Biochemist: The target is an archaeal HTH iclR-type domain-containing protein, possibly just one domain of it: MSDTKIFRRMPRKLLEKVAALPDMLKEPFVALYCLESSLNRPVKAAEVAKHIGKARAYTHSLLLQLERLGLVKTSKKGKVKLFSINPERGKKE

The starting binder is an antibody Fv: VH: QVQLQQPGAELVQPGTSVRLSCKASGYISNSAGIHWVKQRPGQGLEWIGEILLLFDVINYNEKFKTKATLTVDKSSSTAYMQLSSLTSEDSAVYYCTRERPPYLALQYWGQGTLVTVSA VL: DIQMTQSPASLSASVGETVTITCRASGNVDSHLAWYQQKQGKSPQLLVYNANTLADGVPSRFSGSESGTQYSLKINSLQPEDFGSYYCQHYESIPLTFGSGTKLELK

Modelled complex:
Amino acid sequence: MSDTKIFRRMPRKLLEKVAALPDMLKEPFVALYCLESSLNRPVKAAEVAKHIGKARAYTHSLLLQLERLGLVKTSKKGKVKLFSINPERGKKE
Amino acid sequence: QVQLQQPGAELVQPGTSVRLSCKASGYISNSAGIHWVKQRPGQGLEWIGEILLLFDVINYNEKFKTKATLTVDKSSSTAYMQLSSLTSEDSAVYYCTRERPPYLALQYWGQGTLVTVSA
Amino acid sequence: DIQMTQSPASLSASVGETVTITCRASGNVDSHLAWYQQKQGKSPQLLVYNANTLADGVPSRFSGSESGTQYSLKINSLQPEDFGSYYCQHYESIPLTFGSGTKLELK
């Protein structure tokens, strides 16, 4: 499924939050959403970076900003940090 | 040009609360955190937490979760930190500081507020 | 929580010398590490971010490097204005943590 088709299936509340993001955070968020949906697993920063054509370190920093905002969560596999969409969609518990 | 303005000093009684202010001027993205950092005299730096204007998110260092309460007044571009149940351990300089997106390092620093909890 | 072990705690040096300060992270911080300078009675100032990128206006005699979980700040040809305290800090995860600091004093 193309990124455009996956994006169009995004829940409305999540789309509203994406629209409120600074432009530089929109691209990595949408990429993470699409990659997680396609791969059915948490995603490495390197995979997001490849998808959007940006440097890994830069992309990693943007994904951390999205985590601080509550839209993205992290997990680990060994020493590798993985990223996924936060199911609470911006809520803090 | 980004500037963060803090009052210079607060003298307070043990067991009371104090609210510290940090007024921002210049443009700073709503997605950049407003952070608070504690420094006791002659000691190192401790991160207390951050508040983000976008989606009203607050992230605390667990060590400070019951000591500090972070708020923001968006209309005045002023961040606040309330310290409760003050003891001598709370006597310190408290800095507000902010990131410069897209970087997460703390680029902009206030001059700090010296809180003295009288004996 | 990731802890930053910073060494040395203090360091005496002369103008013109080269010094190195180190921090070791207790976990992977993936280059998300900054160095700050704090002069007596002043706020911290950012020197280096992302392990090895100089902040705007920082002289090129400062440099950062990394090897595994060890991070280093090198100051070539010390100047009088370089004496003060130095702190590393990671920002890979919450909580953000600082090293304990290094006081760099004139010999």
């Amino acid at each position: 499924m193309s990124d455009t088709k996956i994006f169009r299936r995004m829940p409305r509340k999540l789309l509203e939050k994406v629209a409120a993001l600074p432009d530089m955070l929109k691209e990595p968020f949408v990429a993470l959403y699409c990659l997680e949906s396609s791969l059915n697993r948490p995603v490495k920063a390197a995979e997001v970076a490849k998808h959007i054509g940006k440097a890994r370190a830069y992309t990693h920093s943007l994904l951390l900003q999205l985590e601080r905002l509550g839209l993205v969560k992290t997990s680990k596999k060994g020493k590798v940090k993985l990223f996924s969409i936060n199911p609470e969609r911006g809520k803090k518990e | 040009q980004v500037q963060l303005q803090q009052p210079g000093a607060e003298l307070v009684q043990p067991g009371t609360s104090v609210r510290l202010s940090c007024k921002a001027s210049g443009y700073i993205s709503n997605s950049a955190g407003i952070h608070w950092v504690k420094q006791r005299p002659g000691q190192g730096l401790e991160w207390i937490g951050e508040i983000l204007l976008l989606f009203d998110v607050i992230n605390y260092n667990e060590k400070f979760k019951t000591k500090a309460t972070l708020t923001v007044d968006k209309s005045s571009s002023t961040a606040y930190m309330q310290l409760s149940s003050l003891t001598s351990e709370d006597s310190a300089v408290y800095y507000c500081t902010r990131e410069r997106p897209p970087y997460l390092a703390l680029q902009y620093w206030g001059q700090g507020t010296l809180v003295t909890v009288s004996a | 929580d990731i802890q930053m072990t910073q060494s040395p705690a203090s360091l005496s040096a002369s103008v013109g010398e080269t010094v190195t300060i180190t921090c070791r992270a207790s976990g992977n911080v993936d280059s998300h590490l900054a160095w700050y300078q704090q002069k007596q009675g002043k706020s911290p100032q950012l020197l280096v971010y992302n392990a090895n990128t100089l902040a705007d206006g920082v002289p090129s005699r400062f440099s950062g490097s990394e090897s595994g979980t060890q991070y280093s700040l090198k100051i070539n040809s010390l100047q009088p204005e370089d004496f003060g305290s130095y702190y590393c800090q990671h920002y890979e995860s919450i909580p953000l943590t600082f090293g304990s600091g290094t006081k760099l004093e004139l010999k």

With each chain numbered sequentially, what does the site look like?

Structural biologist: It is mostly helical. Target A20, L21, L69 and L71 form a hydrophobic patch facing CDR-H2. Target L64, Q65 and R68 lie near the CDR3 loops, while H60 and K81 face VL. All the structures and binding outcomes here come from computed models of the complex, not from measurements.

Biochemist: VL S93 in CDR-L3 only grazes target K81. True or false: VL S93A is predicted to favor binding over the starting design, our template.

Structural biologist: False; predicted binding is about the same, so the template stays. Alanine grazes K81 too, suggesting that the serine hydroxyl contributes little.

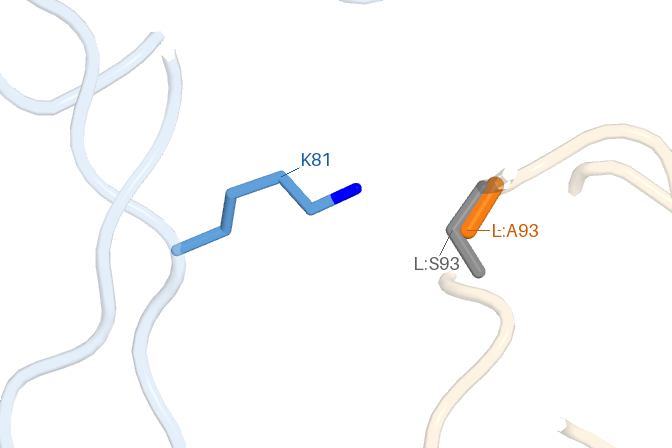
VL S93A beside target K81, with the old side chain gray, the new one orange and the target's residues blue. Only one of the repeated predictions is pictured each time, with dashes for its possible hydrogen bonds; some don't hold up in repeat predictions, and the text doesn't count them.

Biochemist: With VL S93R, at that same position by target K81, does predicted binding go down?

Structural biologist: Yes, it goes down, and we keep serine. The mutant has no reliable pose. Since alanine is tolerated, the trouble may be arginine's bulk, or its positive charge next to a lysine.

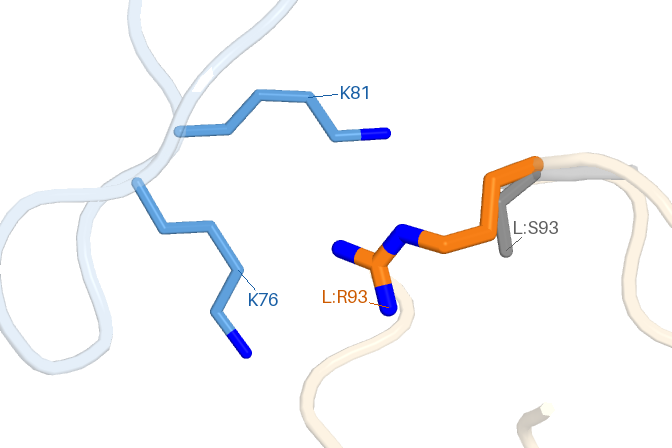
VL S93R laid onto the template's pose, with target K76 and K81.

Biochemist: VH S31 in CDR-H1 rests against target P22, and VH L52 in CDR-H2 against L69. Does VH S31G/L52Q improve predicted binding, or is it a liability?

Structural biologist: Neither; it's about neutral and isn't adopted. VH G31 only brushes P22 and Q65, VH Q52 packs against R68 and L69, and VH P102 loses its packing on target Y58. Gains and losses may cancel, but the two changes can't be separated.

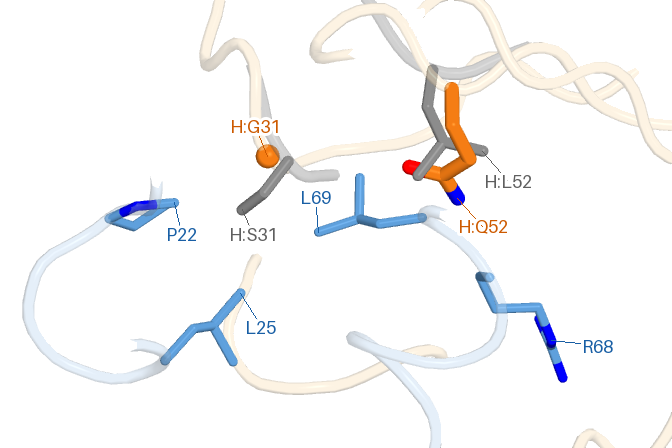
VH S31G/L52Q with target P22, L25, R68 and L69.

Biochemist: VH Y103 in CDR-H3 makes only glancing contact with target Q65. True or false: VH Y103M would favor binding in the model.

Structural biologist: True, and this mutant becomes the template. The methionine has no persistent contact with the target, so the contacts don't explain the gain. A slimmer, flexible side chain might let the loop settle more easily.

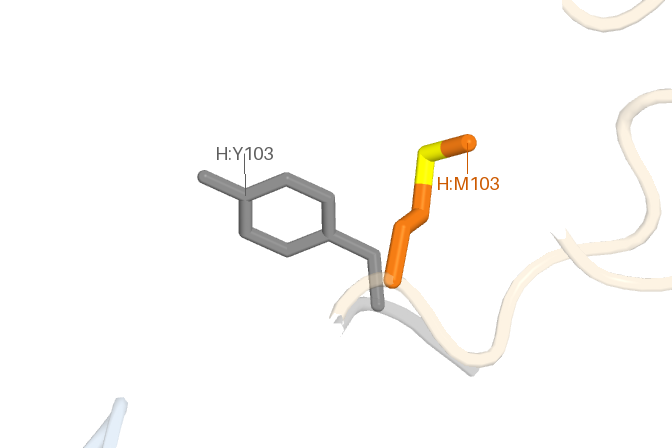
VH Y103M, with no target residue close enough to be drawn.

Biochemist: VH N59 in CDR-H2 hydrogen-bonds to the backbone of target R68. After VH N59Q, does computed binding drop?

Structural biologist: Yes, steeply, so asparagine stays. The mutant can't be placed with confidence. Glutamine offers the same amide one methylene farther out, which probably spoils the geometry of a bond to a backbone with little freedom to move.

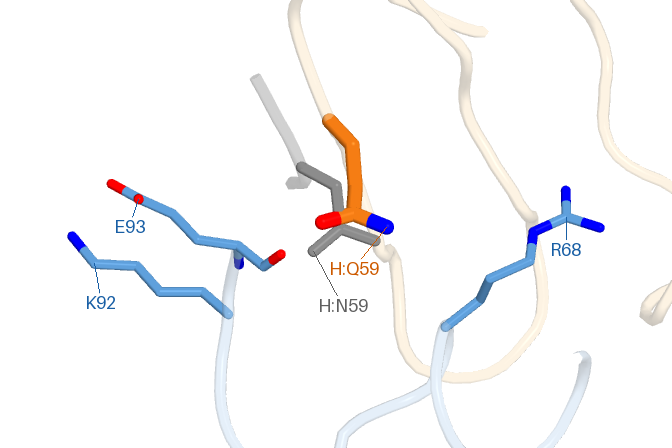
VH N59Q with target R68, K92 and E93.

Biochemist: VH L104 in CDR-H3 lies against target L64 and Q65. Is VH L104S a predicted improvement or a liability?

Structural biologist: A serious liability, and the template is unchanged. No dependable pose emerges. Serine is small and polar, so it presumably leaves bare the stretch of helix that leucine covers.

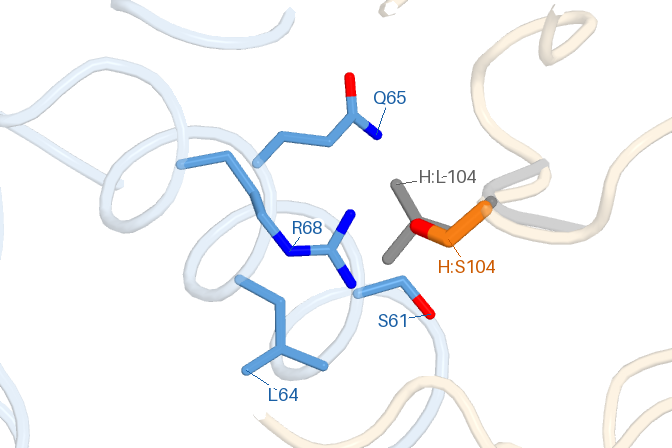
VH L104S superimposed on the template's pose, with target S61, L64, Q65 and R68.

Biochemist: VL L96 in CDR-L3 just reaches target R68. True or false: compared with the template, VL L96A is expected to favor binding.

Structural biologist: False; it is expected to disfavor binding and is set aside. Alanine keeps no steady contact with the target. Shortening the side chain may leave a gap beside R68.

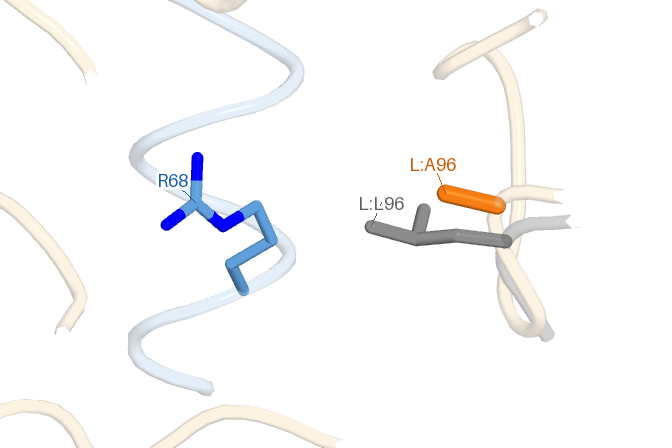
VL L96A near target R68.

Biochemist: VH F55 in CDR-H2 nestles among target K17, A20, L21, L69 and L71. Does modelled binding fall with VH F55W?

Structural biologist: Yes, it falls sharply, with no trustworthy pose, and we retain phenylalanine. Both side chains are aromatic, so size and shape are the likely problem. The patch seems to fit a phenyl ring too closely to take an indole.

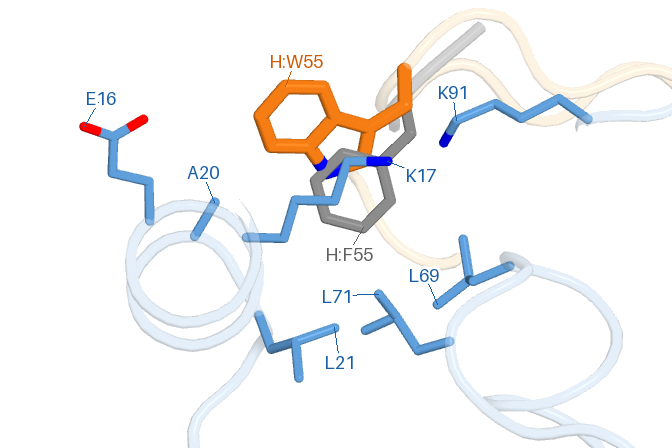
VH F55W overlaid on the template's pose, with target E16, K17, A20, L21, L69, L71 and K91.

Biochemist: Back to VH L52, which packs against target L69. Does VH L52I help predicted binding or hurt it?

Structural biologist: It hurts a great deal, so leucine remains. The model finds no convincing pose. Glutamine is tolerated here, at least alongside VH S31G, so shape may matter more than hydrophobicity. Unlike leucine and glutamine, isoleucine branches at the beta carbon, where it could crowd its neighbors or distort the loop.

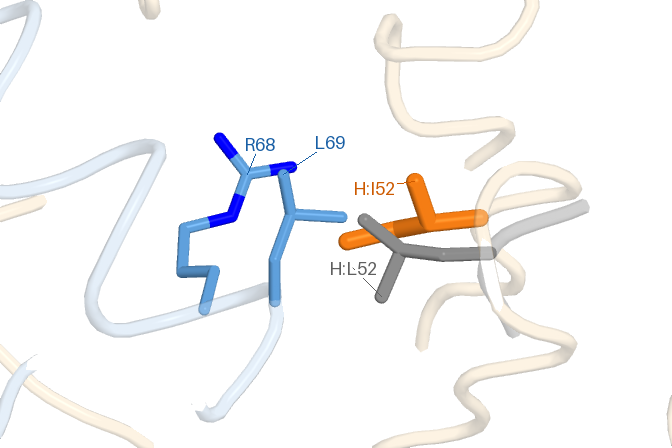
VH L52I with target R68 and L69.

Biochemist: VH S31 contacts target P22. VL E92 in CDR-L3 hydrogen-bonds to target H60 and holds K81 through packing, a salt bridge and a hydrogen bond from its own backbone. True or false: VH S31L/VL E92R would favor predicted binding.

Structural biologist: False; it strongly disfavors predicted binding and is dropped. The pose is uncertain. Reversing the charge beside K81 is a plausible cause, but the larger residue at VH 31 could also contribute.

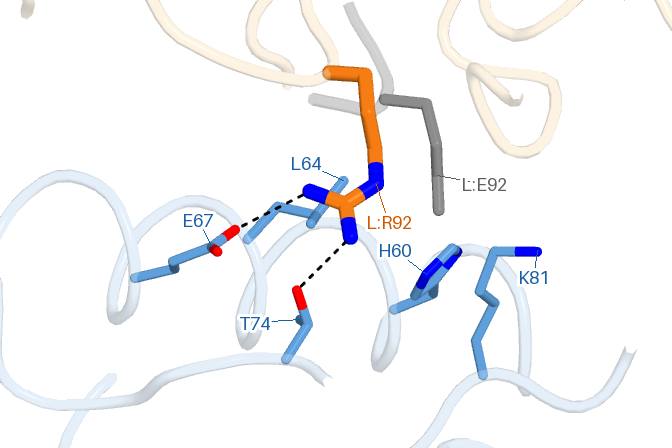
VL E92R with target H60, L64, E67, T74 and K81.

Biochemist: VH I58 in CDR-H2 has no lasting target contact, and VL E92 still engages H60 and K81. After VH I58V/VL E92Y, does computed binding go down?

Structural biologist: Yes, a long way, again without a reliable pose, and the template stands. Tyrosine can't form the salt bridge to K81. Both mutants lacking this glutamate fare badly, which suggests that it matters, though each carries another change.

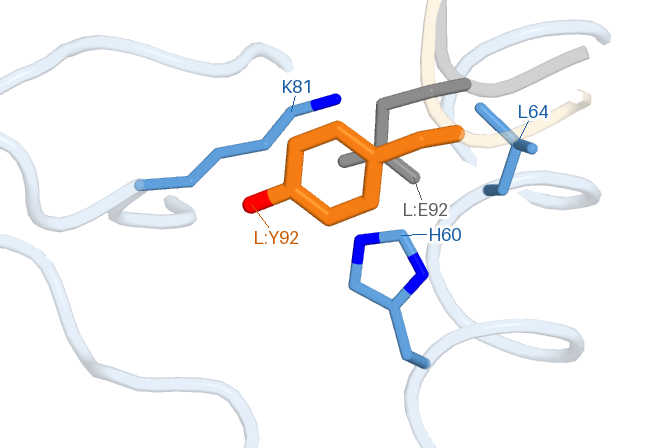
VL E92Y with target H60, L64 and K81.

Biochemist: VL L96 still only skims target R68. Is VL L96W an improvement or a liability in the predictions?

Structural biologist: It improves predicted binding and gives us a new template. Tryptophan packs against R68, VH H35 gains a hydrogen bond to that arginine, and VH S31 bonds to target Q65 through both backbone and side chain. Backbone hydrogen bonds from VH P102 to Q65 and from VL Y91 to R68 are lost. The indole probably fills space beside R68, perhaps with a cation–π contribution, which fits alanine doing worse than leucine.

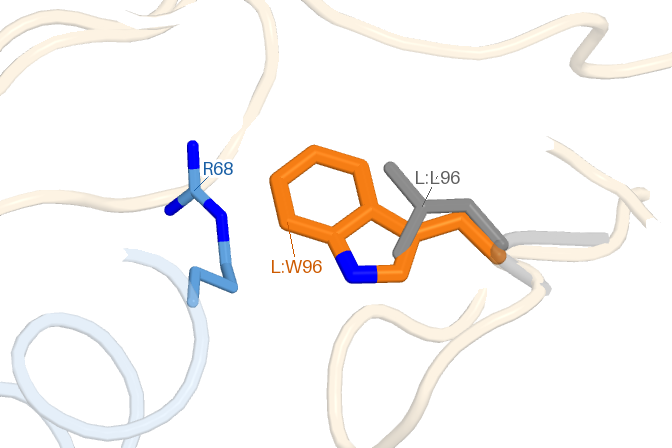
VL L96W beside target R68.

Biochemist: VH G33 in CDR-H1 is in marginal contact with target R68, and VH L104 now packs against S61, L64 and Q65. True or false: VH G33K/L104I is predicted to favor binding.

Structural biologist: False; it is predicted to disfavor binding heavily, and neither change is kept. The complex has no well-defined pose. Lysine could bring bulk and positive charge too near R68, or isoleucine could fit the helix poorly. This mutant can't tell us which.

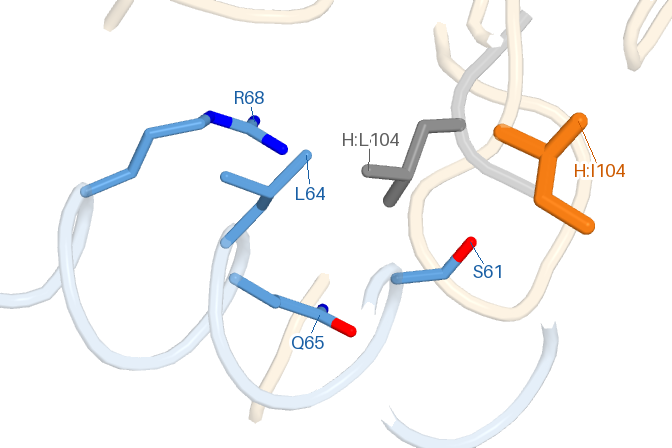
VH L104I placed on the template's pose, with target S61, L64, Q65 and R68.

Biochemist: VL D30 in CDR-L1 forms a salt bridge with target R56, and both packs against H60 and hydrogen-bonds to it. VL I94 in CDR-L3 now only brushes R68. With VL D30Y/I94L, does predicted binding decline?

Structural biologist: No, it rises instead, and both changes enter the template. VL Y30 packs against H60 and K81 and hydrogen-bonds to the backbone of target K79 and K81, while VL L94 packs against R68. The R56 salt bridge goes, as does the bond from the VL E92 backbone to K81. The new contacts may outweigh those losses, but neither change can be credited alone.

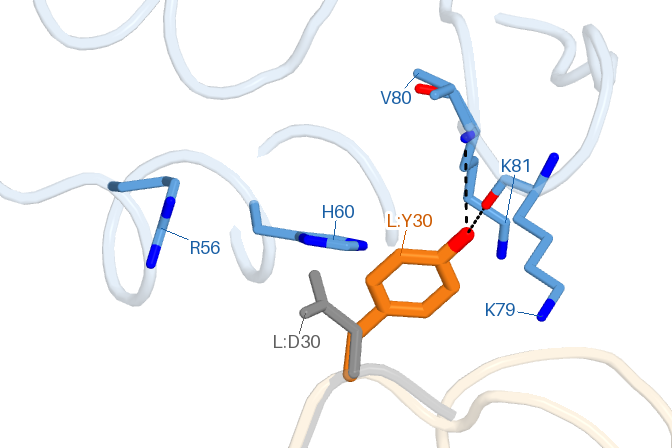
VL D30Y with target R56, H60, K79, V80 and K81.

Biochemist: VH A105 in CDR-H3 makes no steady contact with the target. Does VH A105G improve modelled binding, or is it a liability?

Structural biologist: It's a liability, so alanine stays. Glycine makes no steady contact either, and VL E92 actually regains its packing and backbone bond to K81, so the contacts don't account for the loss. Glycine may make the loop too flexible.

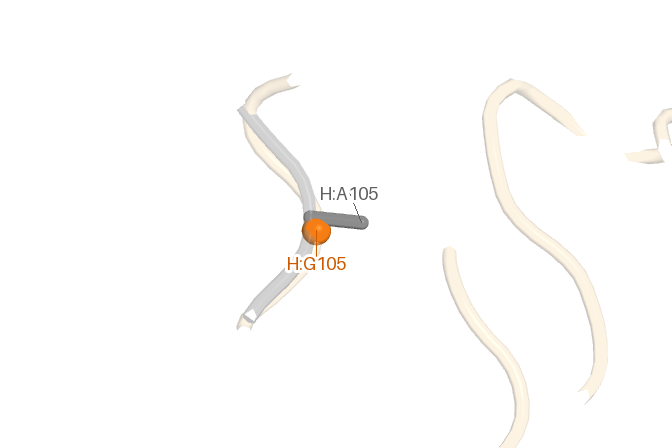
VH A105G, with no target residue near enough to be shown.

Biochemist: Which design comes out best overall?

Structural biologist: The one carrying VH Y103M and VL D30Y/I94L/L96W. Its predicted binding is far better than the starting design's, and its interface is modelled with confidence: VH: QVQLQQPGAELVQPGTSVRLSCKASGYISNSAGIHWVKQRPGQGLEWIGEILLLFDVINYNEKFKTKATLTVDKSSSTAYMQLSSLTSEDSAVYYCTRERPPMLALQYWGQGTLVTVSA VL: DIQMTQSPASLSASVGETVTITCRASGNVYSHLAWYQQKQGKSPQLLVYNANTLADGVPSRFSGSESGTQYSLKINSLQPEDFGSYYCQHYESLPWTFGSGTKLELK

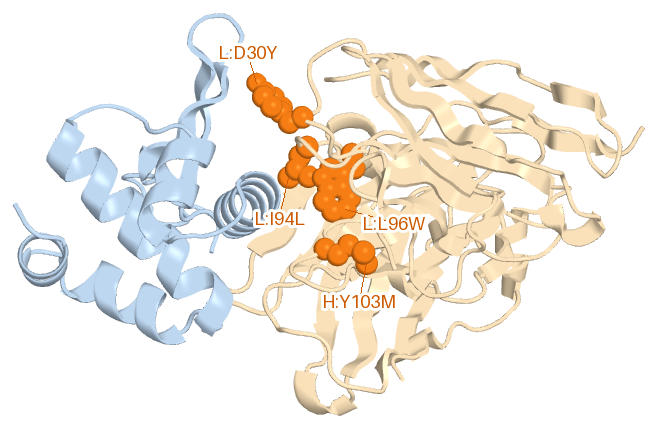
The whole final complex, with the target pale blue, the binder pale orange and the side chains that differ from the start as orange spheres.

Biochemist: So what does this target want from a binder?

Structural biologist: The predictions favor surrounding target R68. VH E50 and E99 supply salt bridges, VH H35 a hydrogen bond, and VL L94 and W96 packing, while VH N59 reaches its backbone with a short amide.

They also favor closely fitted hydrophobic side chains. VH L52, L54, F55 and V57 cover the patch around target L21 and L69, and VH L104 lies along S61, L64 and Q65. Around target H60 and K81, the favored arrangement has an acid at VL 92, histidine at VL 32 and tyrosine at VL 30, the last tested only together with VL L94. Away from direct contact, methionine is preferred to tyrosine at VH 103, and alanine to glycine at VH 105.

The predictions argue against shrinking VH 104 or VL 96 and, less certainly, against placing positive charge near target K81 or R68. They also warn against assuming that a conservative change is safe: extra length at VH 59, a bigger ring at VH 55 and beta branching at VH 52 each bring a large loss in predicted binding.